Client: The target is a bacterial glycosyltransferase 2-like domain-containing protein.

Target sequence: MKIDIIIPVYNESLYIEAFLNDLLREKTSLNSIRKIIIVDDGSKDSTKDIIKNFKDNKIVLISYSVNQGKGYAMRIGLERAKKFQADGVIFIDGDGQHNPKHLAKLIKSLENNSLIFGFRKLTKNTPYFRRLGNIIIKYLFRTFFNIKRHDLLCGFMAIRSELFSKIVWESNDYGVEVEISAIVAKKRISFKEILIDTLYLDAKKGVSLIKAFFIFLKIPYWYFKYNENNQ

Starting nanobody: QVQLVESGGGLVQAGGSLRLSCAASGFDVRYADTHWYRQAPGKEREWVAAISNGRGLTHYADSVKGRFTISRDNAKNTVYLQMNSLKPEDTAVYYCNVFLRGGGGMNDEYWGQGTQVTVSS

Predicted starting complex, target first:
């Protein structure tokens, strides 16, 4: 099985070097990985230059000058993986929140599953409003789509090639993970969830609630968009 | 409500020093990535320096490395840019930028209004 890793990045100069070093230390997992496709989504800091200094032949850097959004960067990376004729892809955020040690679990699970989502434990360090928001989003999503997910916002996921034409998202920016779950629900695609470690950094006041609210508004839109049995 | 207020800009002679301040309210600076950008007249906005959440990792553009120092005072909820050995080419409006990470693309980005730095020869 030929698996490509897709890493969308934007202004990650503080974290990307340590993350890539940790990723390249996962030697056993990397035996199953053909290419590490890093999509630099218009970074204005030293992110691009840091990535260029890595001399590993698995690393492929795609870069463009204007930020287009995480969902756009994921789509660009997936198109490159299709050109490589990848049998599957693994999406990992390049912000240092996902531990590469979990790659082995995702790779192993792809042997028997076409779609795997990572999910995170919410810790006591997670602000109350974010915890409540996550519960409300999960409940609303379950009401509209009649599936149960532990974590709708985790960007750590794996997809087999037979699903590349079925899971086609329109989002260019945030909310792409929730949209993918909506598509999966309406197309009745089977999936597995895997617990992963993550660092979840608190914002002391409701900064992310505004974006959660806009995702909240998109759930009914995606329900009707994909409800026509052709997505 | 998140607010960022830059201060400390002004006119200074070449070789001089200034300290810019980015005072934050509505969030704790310990949990945000903070960047300084600058924009000279007629030029694109240019990244200058960054300090990470929690750990305080720092990174600098090559053009300012060794001359500028970014730091954070958690008690005052403020990030500083100490600018030494200033050159006329450092003349620009300096902007504070904050990035609060939420996972799943739930990140929030905020900008200050900027503070003018003018370095005369």
């Amino acid at each position: 099985m030929k698996i490509d890793i897709i890493i969308p990045v934007y202004n990650e100069s503080l974290y990307i070097e340590a993350f890539l070093n940790d990723l390249l230390r996962e030697k056993t997992s990397l035996n199953s990985i053909r290419k590490i496709i890093i999509v630099d989504d218009g970074s204005k800091d030293s992110t691009k230059d840091i990535i260029k200094n890595f001399k590993d032949n698995k690393i492929v850097l795609i870069s463009y000058s204007v930020n287009q959004g995480k969902g756009y960067a994921m789509r660009i990376g997936l198109e490159r993986a299709k050109k490589f004729q990848a049998d599957g892809v693994i999406f990992i955020d390049g912000d240092g929140q996902h531990n590469p040690k979990h790659l082995a679990k995702l790779i192993k699970s792809l042997e028997n599953n076409s779609l795997i989502f990572g999910f995170r434990k919410l810790t006591k360090n997670t602000p109350y409003f974010r915890r409540l928001g996550n519960i409300i989003i999960k409940y609303l999503f379950r009401t509209f789509f009649n599936i149960k997910r532990h974590d709708l916002l985790c960007g750590f996921m794996a997809i087999r090639s037979e699903l590349f034409s079925k899971i086609v998202w329109e989002s260019n920016d945030y909310g792409v993970e929730v949209e993918i779950s909506a598509i999966v629900a309406k197309k009745r695609i089977s999936f597995k969830e895997i617990l992963i470690d993550t660092l979840y950094l608190d914002a002391k006041k409701g900064v992310s609630l505004i974006k959660a609210f806009f995702i909240f508004l998109k759930i009914p839109y995606w329900y009707f968009k994909y409800n026509e049995n052709n997505q | 409500q998140v607010q960022l207020v830059e201060s400390g800009g002004g006119l200074v002679q070449a070789g001089g020093s200034l300290r810019l301040s980015c005072a934050a309210s509505g969030f704790d600076v310990r949990y945000a990535d903070t960047h300084w950008y600058r924009q000279a007249p007629g030029k694109e906005r240019e990244w200058v320096a960054a300090i990470s959440n929690g750990r305080g990792l720092t990174h600098y553009a090559d053009s300012v490395k060794g001359r500028f120092t970014i730091s954070r005072d958690n008690a005052k909820n403020t990030v500083y840019l100490q600018m030494n050995s200033l050159k006329p080419e450092d003349t620009a409006v300096y902007y504070c930028n904050v990035f609060l990470r939420g996972g799943g693309g739930m990140n929030d980005e905020y900008w200050g209004q900027g503070t003018q730095v003018t370095v005369s020869s």

Consultant: All structures and binding changes here are computed predictions, unconfirmed by measurement.

Client: Numbering each chain sequentially, what would you anticipate for binding from His59→Gln in the binder's CDR2?

Consultant: A predicted improvement. Histidine hydrogen-bonds to target Ser46 and touches Ile50. Glutamine instead bonds to the backbone of target Ser13 and rests against Ser13 and Leu14, while binder Leu57 gains contact with target Tyr15. Gathering contacts on this loop seems to help. Gln59 enters the parent sequence.

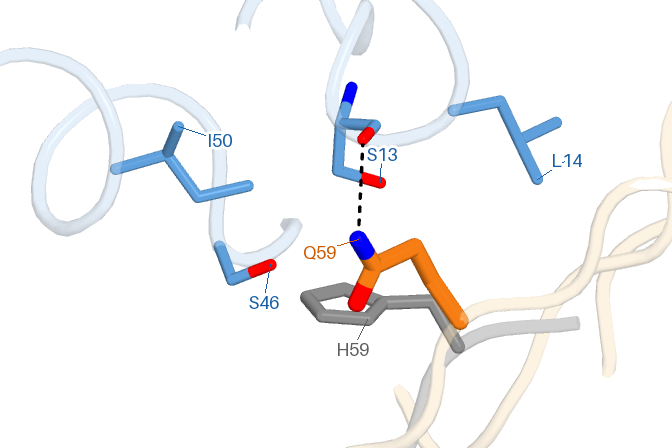
His59→Gln, old side chain gray and new orange, with target Ser13, Leu14, Ser46 and Ile50 in blue. The close-ups each come from a single predicted structure, whose polar contacts are dashed; the text counts only contacts that most of the models share.

Client: Will the target be bound less tightly after Gly54→Asn in CDR2?

Consultant: No, more tightly, by prediction. Glycine has no stable contact, asparagine only grazes target Leu201, and binder Asn53 loses its hydrogen bond to target Tyr15. The contacts don't explain the gain, but Asn54 is kept.

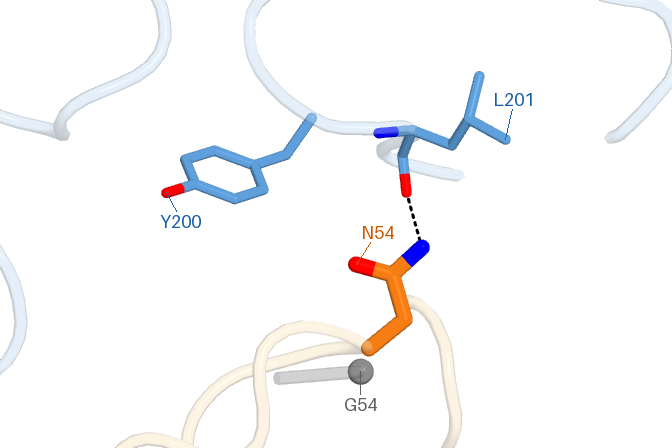
Gly54→Asn with target Tyr200 and Leu201.

Client: Should Leu100→Pro with Gly102→Ser, in CDR3, be considered a gain-of-binding variant?

Consultant: No, it is predicted to lose binding. Both original residues merely skim the target. Pro100 makes a backbone hydrogen bond to target Asn11, and Ser102 bonds to target Tyr10 and Glu12. However, the binder shifts, losing the backbone bond between its Gly104 and target Leu153, plus packing by its Trp47 and Met106. Those losses may outweigh the new bonds. The parent sequence stays.

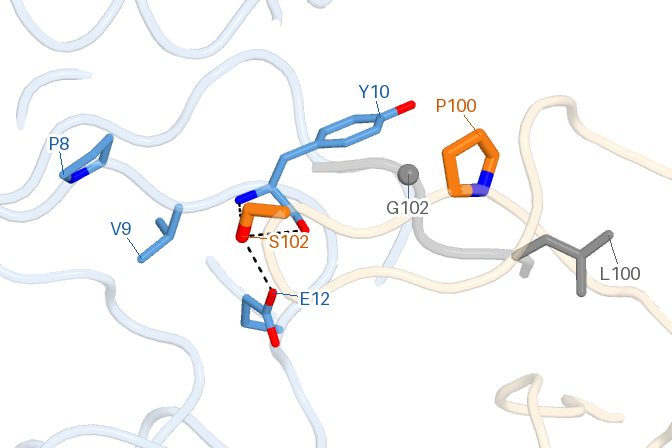
Leu100→Pro and Gly102→Ser, old binder overlaid on the new pose, with target Val9, Tyr10 and Glu12.

Client: What would you anticipate from Gly103→Trp in CDR3?

Consultant: A decline in predicted binding. Glycine makes only glancing contacts, whereas tryptophan lies against target Ile137, Leu153 and Phe216 and hydrogen-bonds to Arg130 and Asn134. Accommodating the ring apparently displaces the binder, and its Gly104 again loses the bond to target Leu153. Gly103 stays.

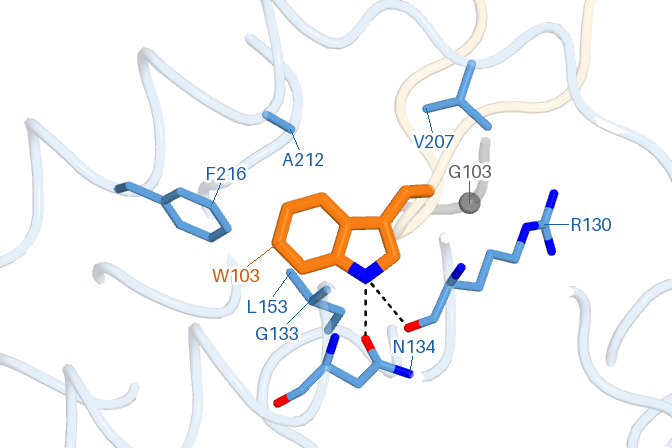
Gly103→Trp, old binder overlaid on the new pose, with target Arg130, Asn134, Leu153 and Phe216.

Client: Will binding be weaker after Gly104→Asn?

Consultant: Yes, it is modelled as weaker. Glycine pairs backbone to backbone with target Leu153. Asparagine still bonds to that backbone and also reaches target Lys70 and Glu177, but the original pairing is gone. Glycine may permit a loop geometry that larger residues disfavor, and it remains.

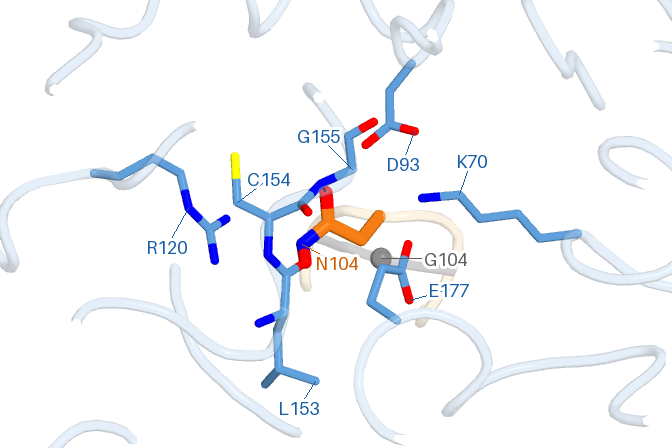
Gly104→Asn with target Lys70, Leu153 and Glu177.

Client: Should Arg55→Lys in CDR2 count as a gain?

Consultant: No, predicted binding is neutral. Arginine lies against target Tyr15 and Tyr200, while lysine keeps only Tyr200. Another long, positive side chain seems adequate here, but the parent sequence retains arginine.

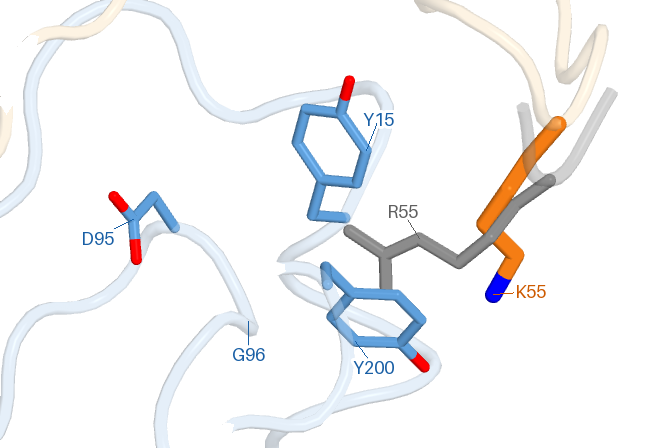
Arg55→Lys with target Tyr15 and Tyr200.

Client: If you tried Arg30→Ser in CDR1, what would you expect?

Consultant: Essentially no change in computed binding. Neither residue has a lasting contact with the target, which probably explains why removing the charge matters so little. The substitution is not kept.

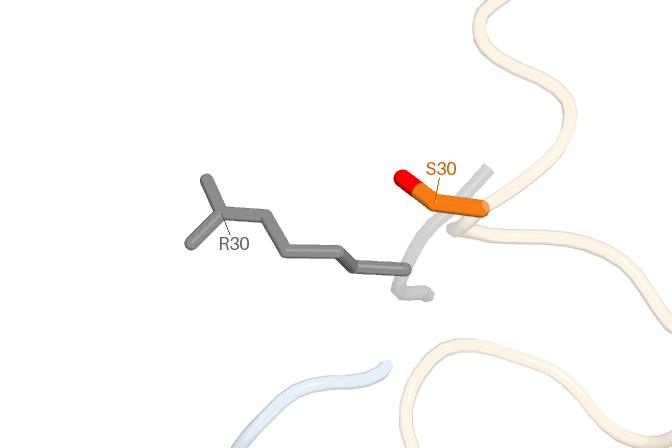
Arg30→Ser, with no target residue near enough to draw.

Client: Will the target be held less tightly after Ser52→Asn and Asn53→Leu in CDR2?

Consultant: Yes, far less tightly, by prediction. In the parent sequence, Ser52 nestles against target Leu14 and Tyr15, and Asn53 hydrogen-bonds to target Asp202. The variant cannot be placed reliably, so its contacts are unknown. Crowding at 52 or losing the polar group at 53 could be responsible. Neither substitution is adopted.

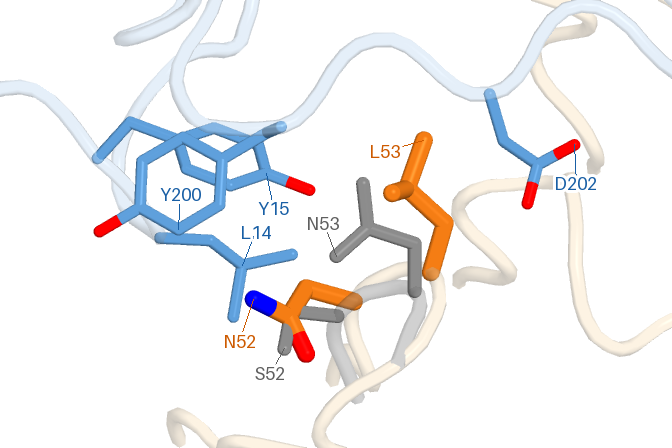
Ser52→Asn and Asn53→Leu with target Leu14, Tyr15 and Asp202.

Client: Is Tyr31→Phe in CDR1 with Gly105→Ser in CDR3 a gain-of-binding variant?

Consultant: Yes, it gains predicted binding. Position 31 trades contact with target Asp202 and Ala203 for a backbone hydrogen bond to Lys205. Where Gly105 only brushes the target, serine settles against target Lys70 and Tyr174 and hydrogen-bonds to Glu177 and the Gly175 backbone. Binder Tyr37 also gains a bond to target Asn11. A small hydroxyl side chain plausibly suits this polar site, though the round doesn't separate the substitutions. Both join the parent sequence.

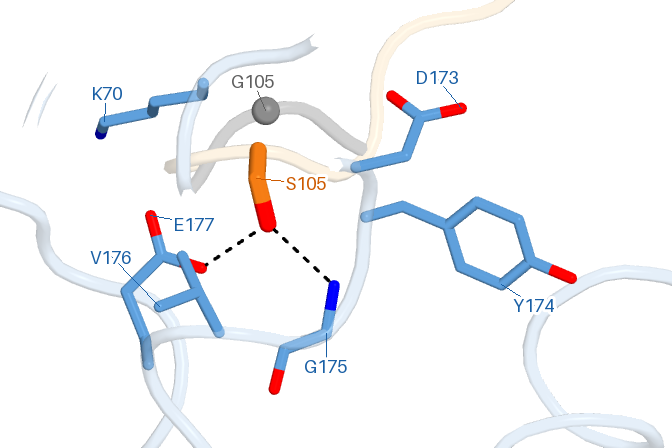
Gly105→Ser with target Lys70, Tyr174, Gly175 and Glu177.

Client: What outcome would you anticipate from Asn53→Leu with Arg55→Gly?

Consultant: A predicted decline. In this parent sequence both residues engage target Asp202, Asn53 by a hydrogen bond and Arg55 by a salt bridge. Arg55 also bonds to target Tyr15 and touches Tyr200. Leucine hardly reaches Tyr15, and glycine holds nothing. Removing both partners of the aspartate is a likely cost, so the pair is dropped.

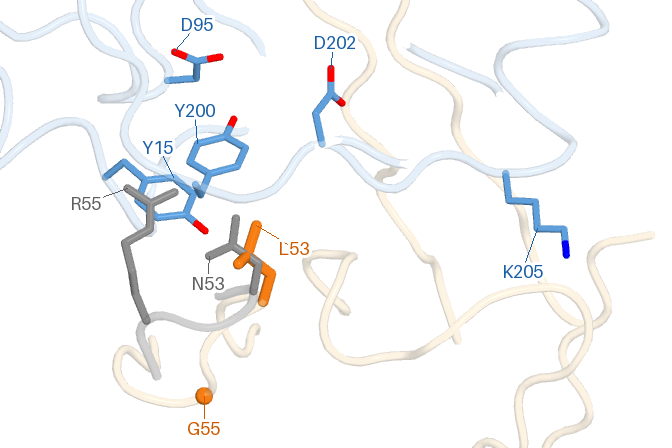
Asn53→Leu and Arg55→Gly with target Tyr15, Tyr200 and Asp202.

Client: Will binding loosen after Gly102→Ile and Gly103→Glu?

Consultant: Yes, it is predicted to loosen greatly. In place of the glycines' light contacts, isoleucine meets target Val207, and glutamate forms salt bridges with target Arg120 and Arg130 but sits near the like-charged Asp151. Binder Arg101 loses its salt bridge to target Asp95, and binder Gly104 its bond to target Leu153. Repulsion and a less pliable loop may both contribute. The glycines stay.

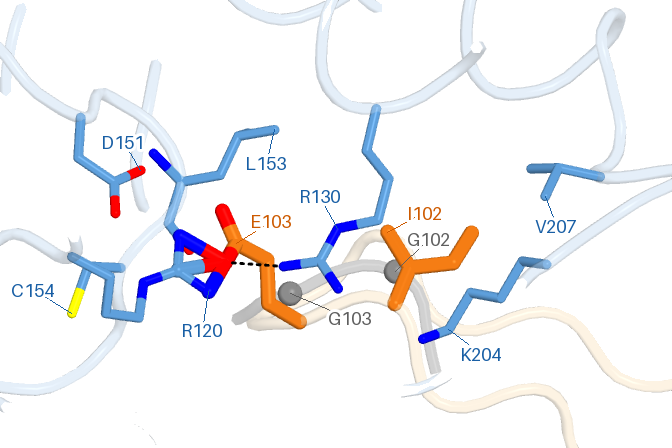
Gly102→Ile and Gly103→Glu with target Arg120, Arg130, Asp151 and Val207.

Client: Should Phe31→Ser be considered a gain?

Consultant: No, it is neutral for modelled binding. The backbone bond to target Lys205 gives way to faint contact with Asp202 and Lys204. The ring appears dispensable, suggesting that binder Ser105 accounts for more of the earlier paired gain. Phe31 remains.

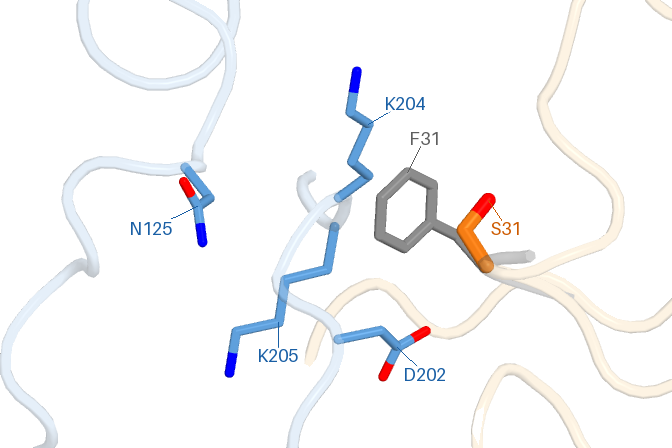
Phe31→Ser with target Asp202, Lys204 and Lys205.

Client: What would you expect from Gly103→Asp with Gly104→Leu?

Consultant: A large predicted decline. Both new side chains touch target Leu153, and leucine also reaches Ile137, but the backbone pairing with Leu153 disappears. Binder Ser105 also loses contact with target Tyr174 and its backbone-mediated bonds with Gly175 and Glu177. Added bulk probably disturbs the neighboring loop, and neither substitution is kept.

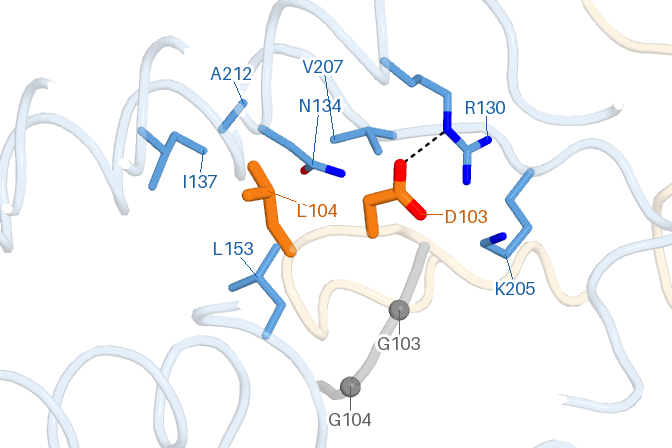
Gly103→Asp and Gly104→Leu, old binder overlaid on the new pose, with target Ile137 and Leu153.

Client: Will the target be bound less tightly after Phe31→Tyr with Phe99→Leu in CDR3?

Consultant: No, about equally tightly in the prediction. Tyr31 exchanges the bond to target Lys205 for contact with Ala203 and Lys204, while Leu99 gives up phenylalanine's contact with target Tyr10. Either these contacts matter little or the changes offset each other. The parent sequence stands.

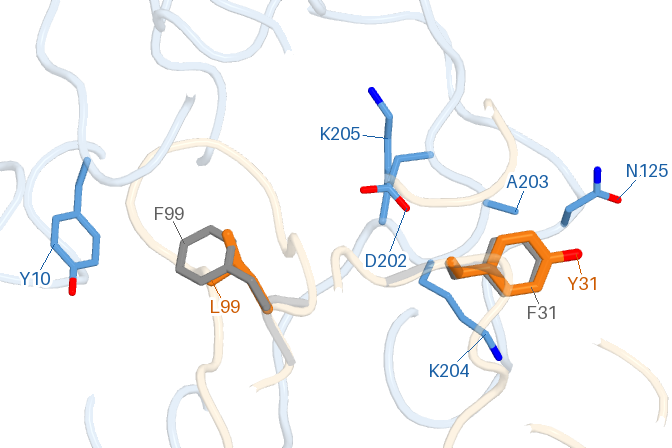
Phe31→Tyr and Phe99→Leu with target Tyr10, Ala203, Lys204 and Lys205.

Client: Is Ala32→Gly in CDR1 a gain-of-binding variant?

Consultant: No, expected binding is about the same. Alanine scarcely reaches target Lys205 and glycine makes no persistent contact, so there seems little to lose. Ala32 stays.

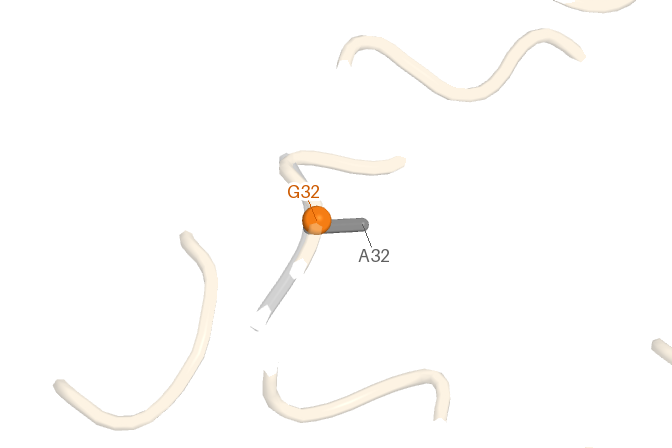
Ala32→Gly, with no target residue near enough to draw.

Client: Which design comes out best overall?

Consultant: The one carrying Tyr31→Phe, Gly54→Asn, His59→Gln and Gly105→Ser. It is predicted to bind far better than the start, with a confidently modelled interface.

Final sequence: QVQLVESGGGLVQAGGSLRLSCAASGFDVRFADTHWYRQAPGKEREWVAAISNNRGLTQYADSVKGRFTISRDNAKNTVYLQMNSLKPEDTAVYYCNVFLRGGGSMNDEYWGQGTQVTVSS

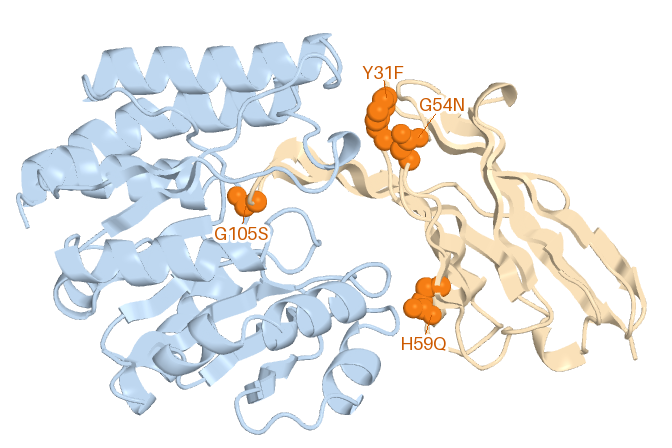
The final complex, target pale blue and binder pale orange, with side chains that differ from the start as orange spheres.

Client: What does this target want from a binder?

Consultant: The predictions favor a close fit around target Ser13, Leu14 and Tyr15, supplied by binder Asp33, small Ala50 and Ser52, hydrophobic Leu57 and hydrogen-bonding Gln59. Near target Asp202, they favor a polar residue at binder position 53 and a long, positive one at 55.

In CDR3, they favor glycines at 102 to 104, preserving the backbone bond to target Leu153, then a small hydroxyl side chain at 105 facing target Glu177. Binder Arg101 pairs with target Glu12 and Asp95, binder Asp108 with target Arg130 and Lys211, and binder Met106 supplies hydrophobic contact, although no round varies these three.

Binder positions 30 to 32 look tolerant. Avoid replacing Asn53 together with Ser52 or Arg55, and avoid filling the glycine stretch: every variant that does so makes new contacts, yet loses the backbone pairing and is predicted to bind worse.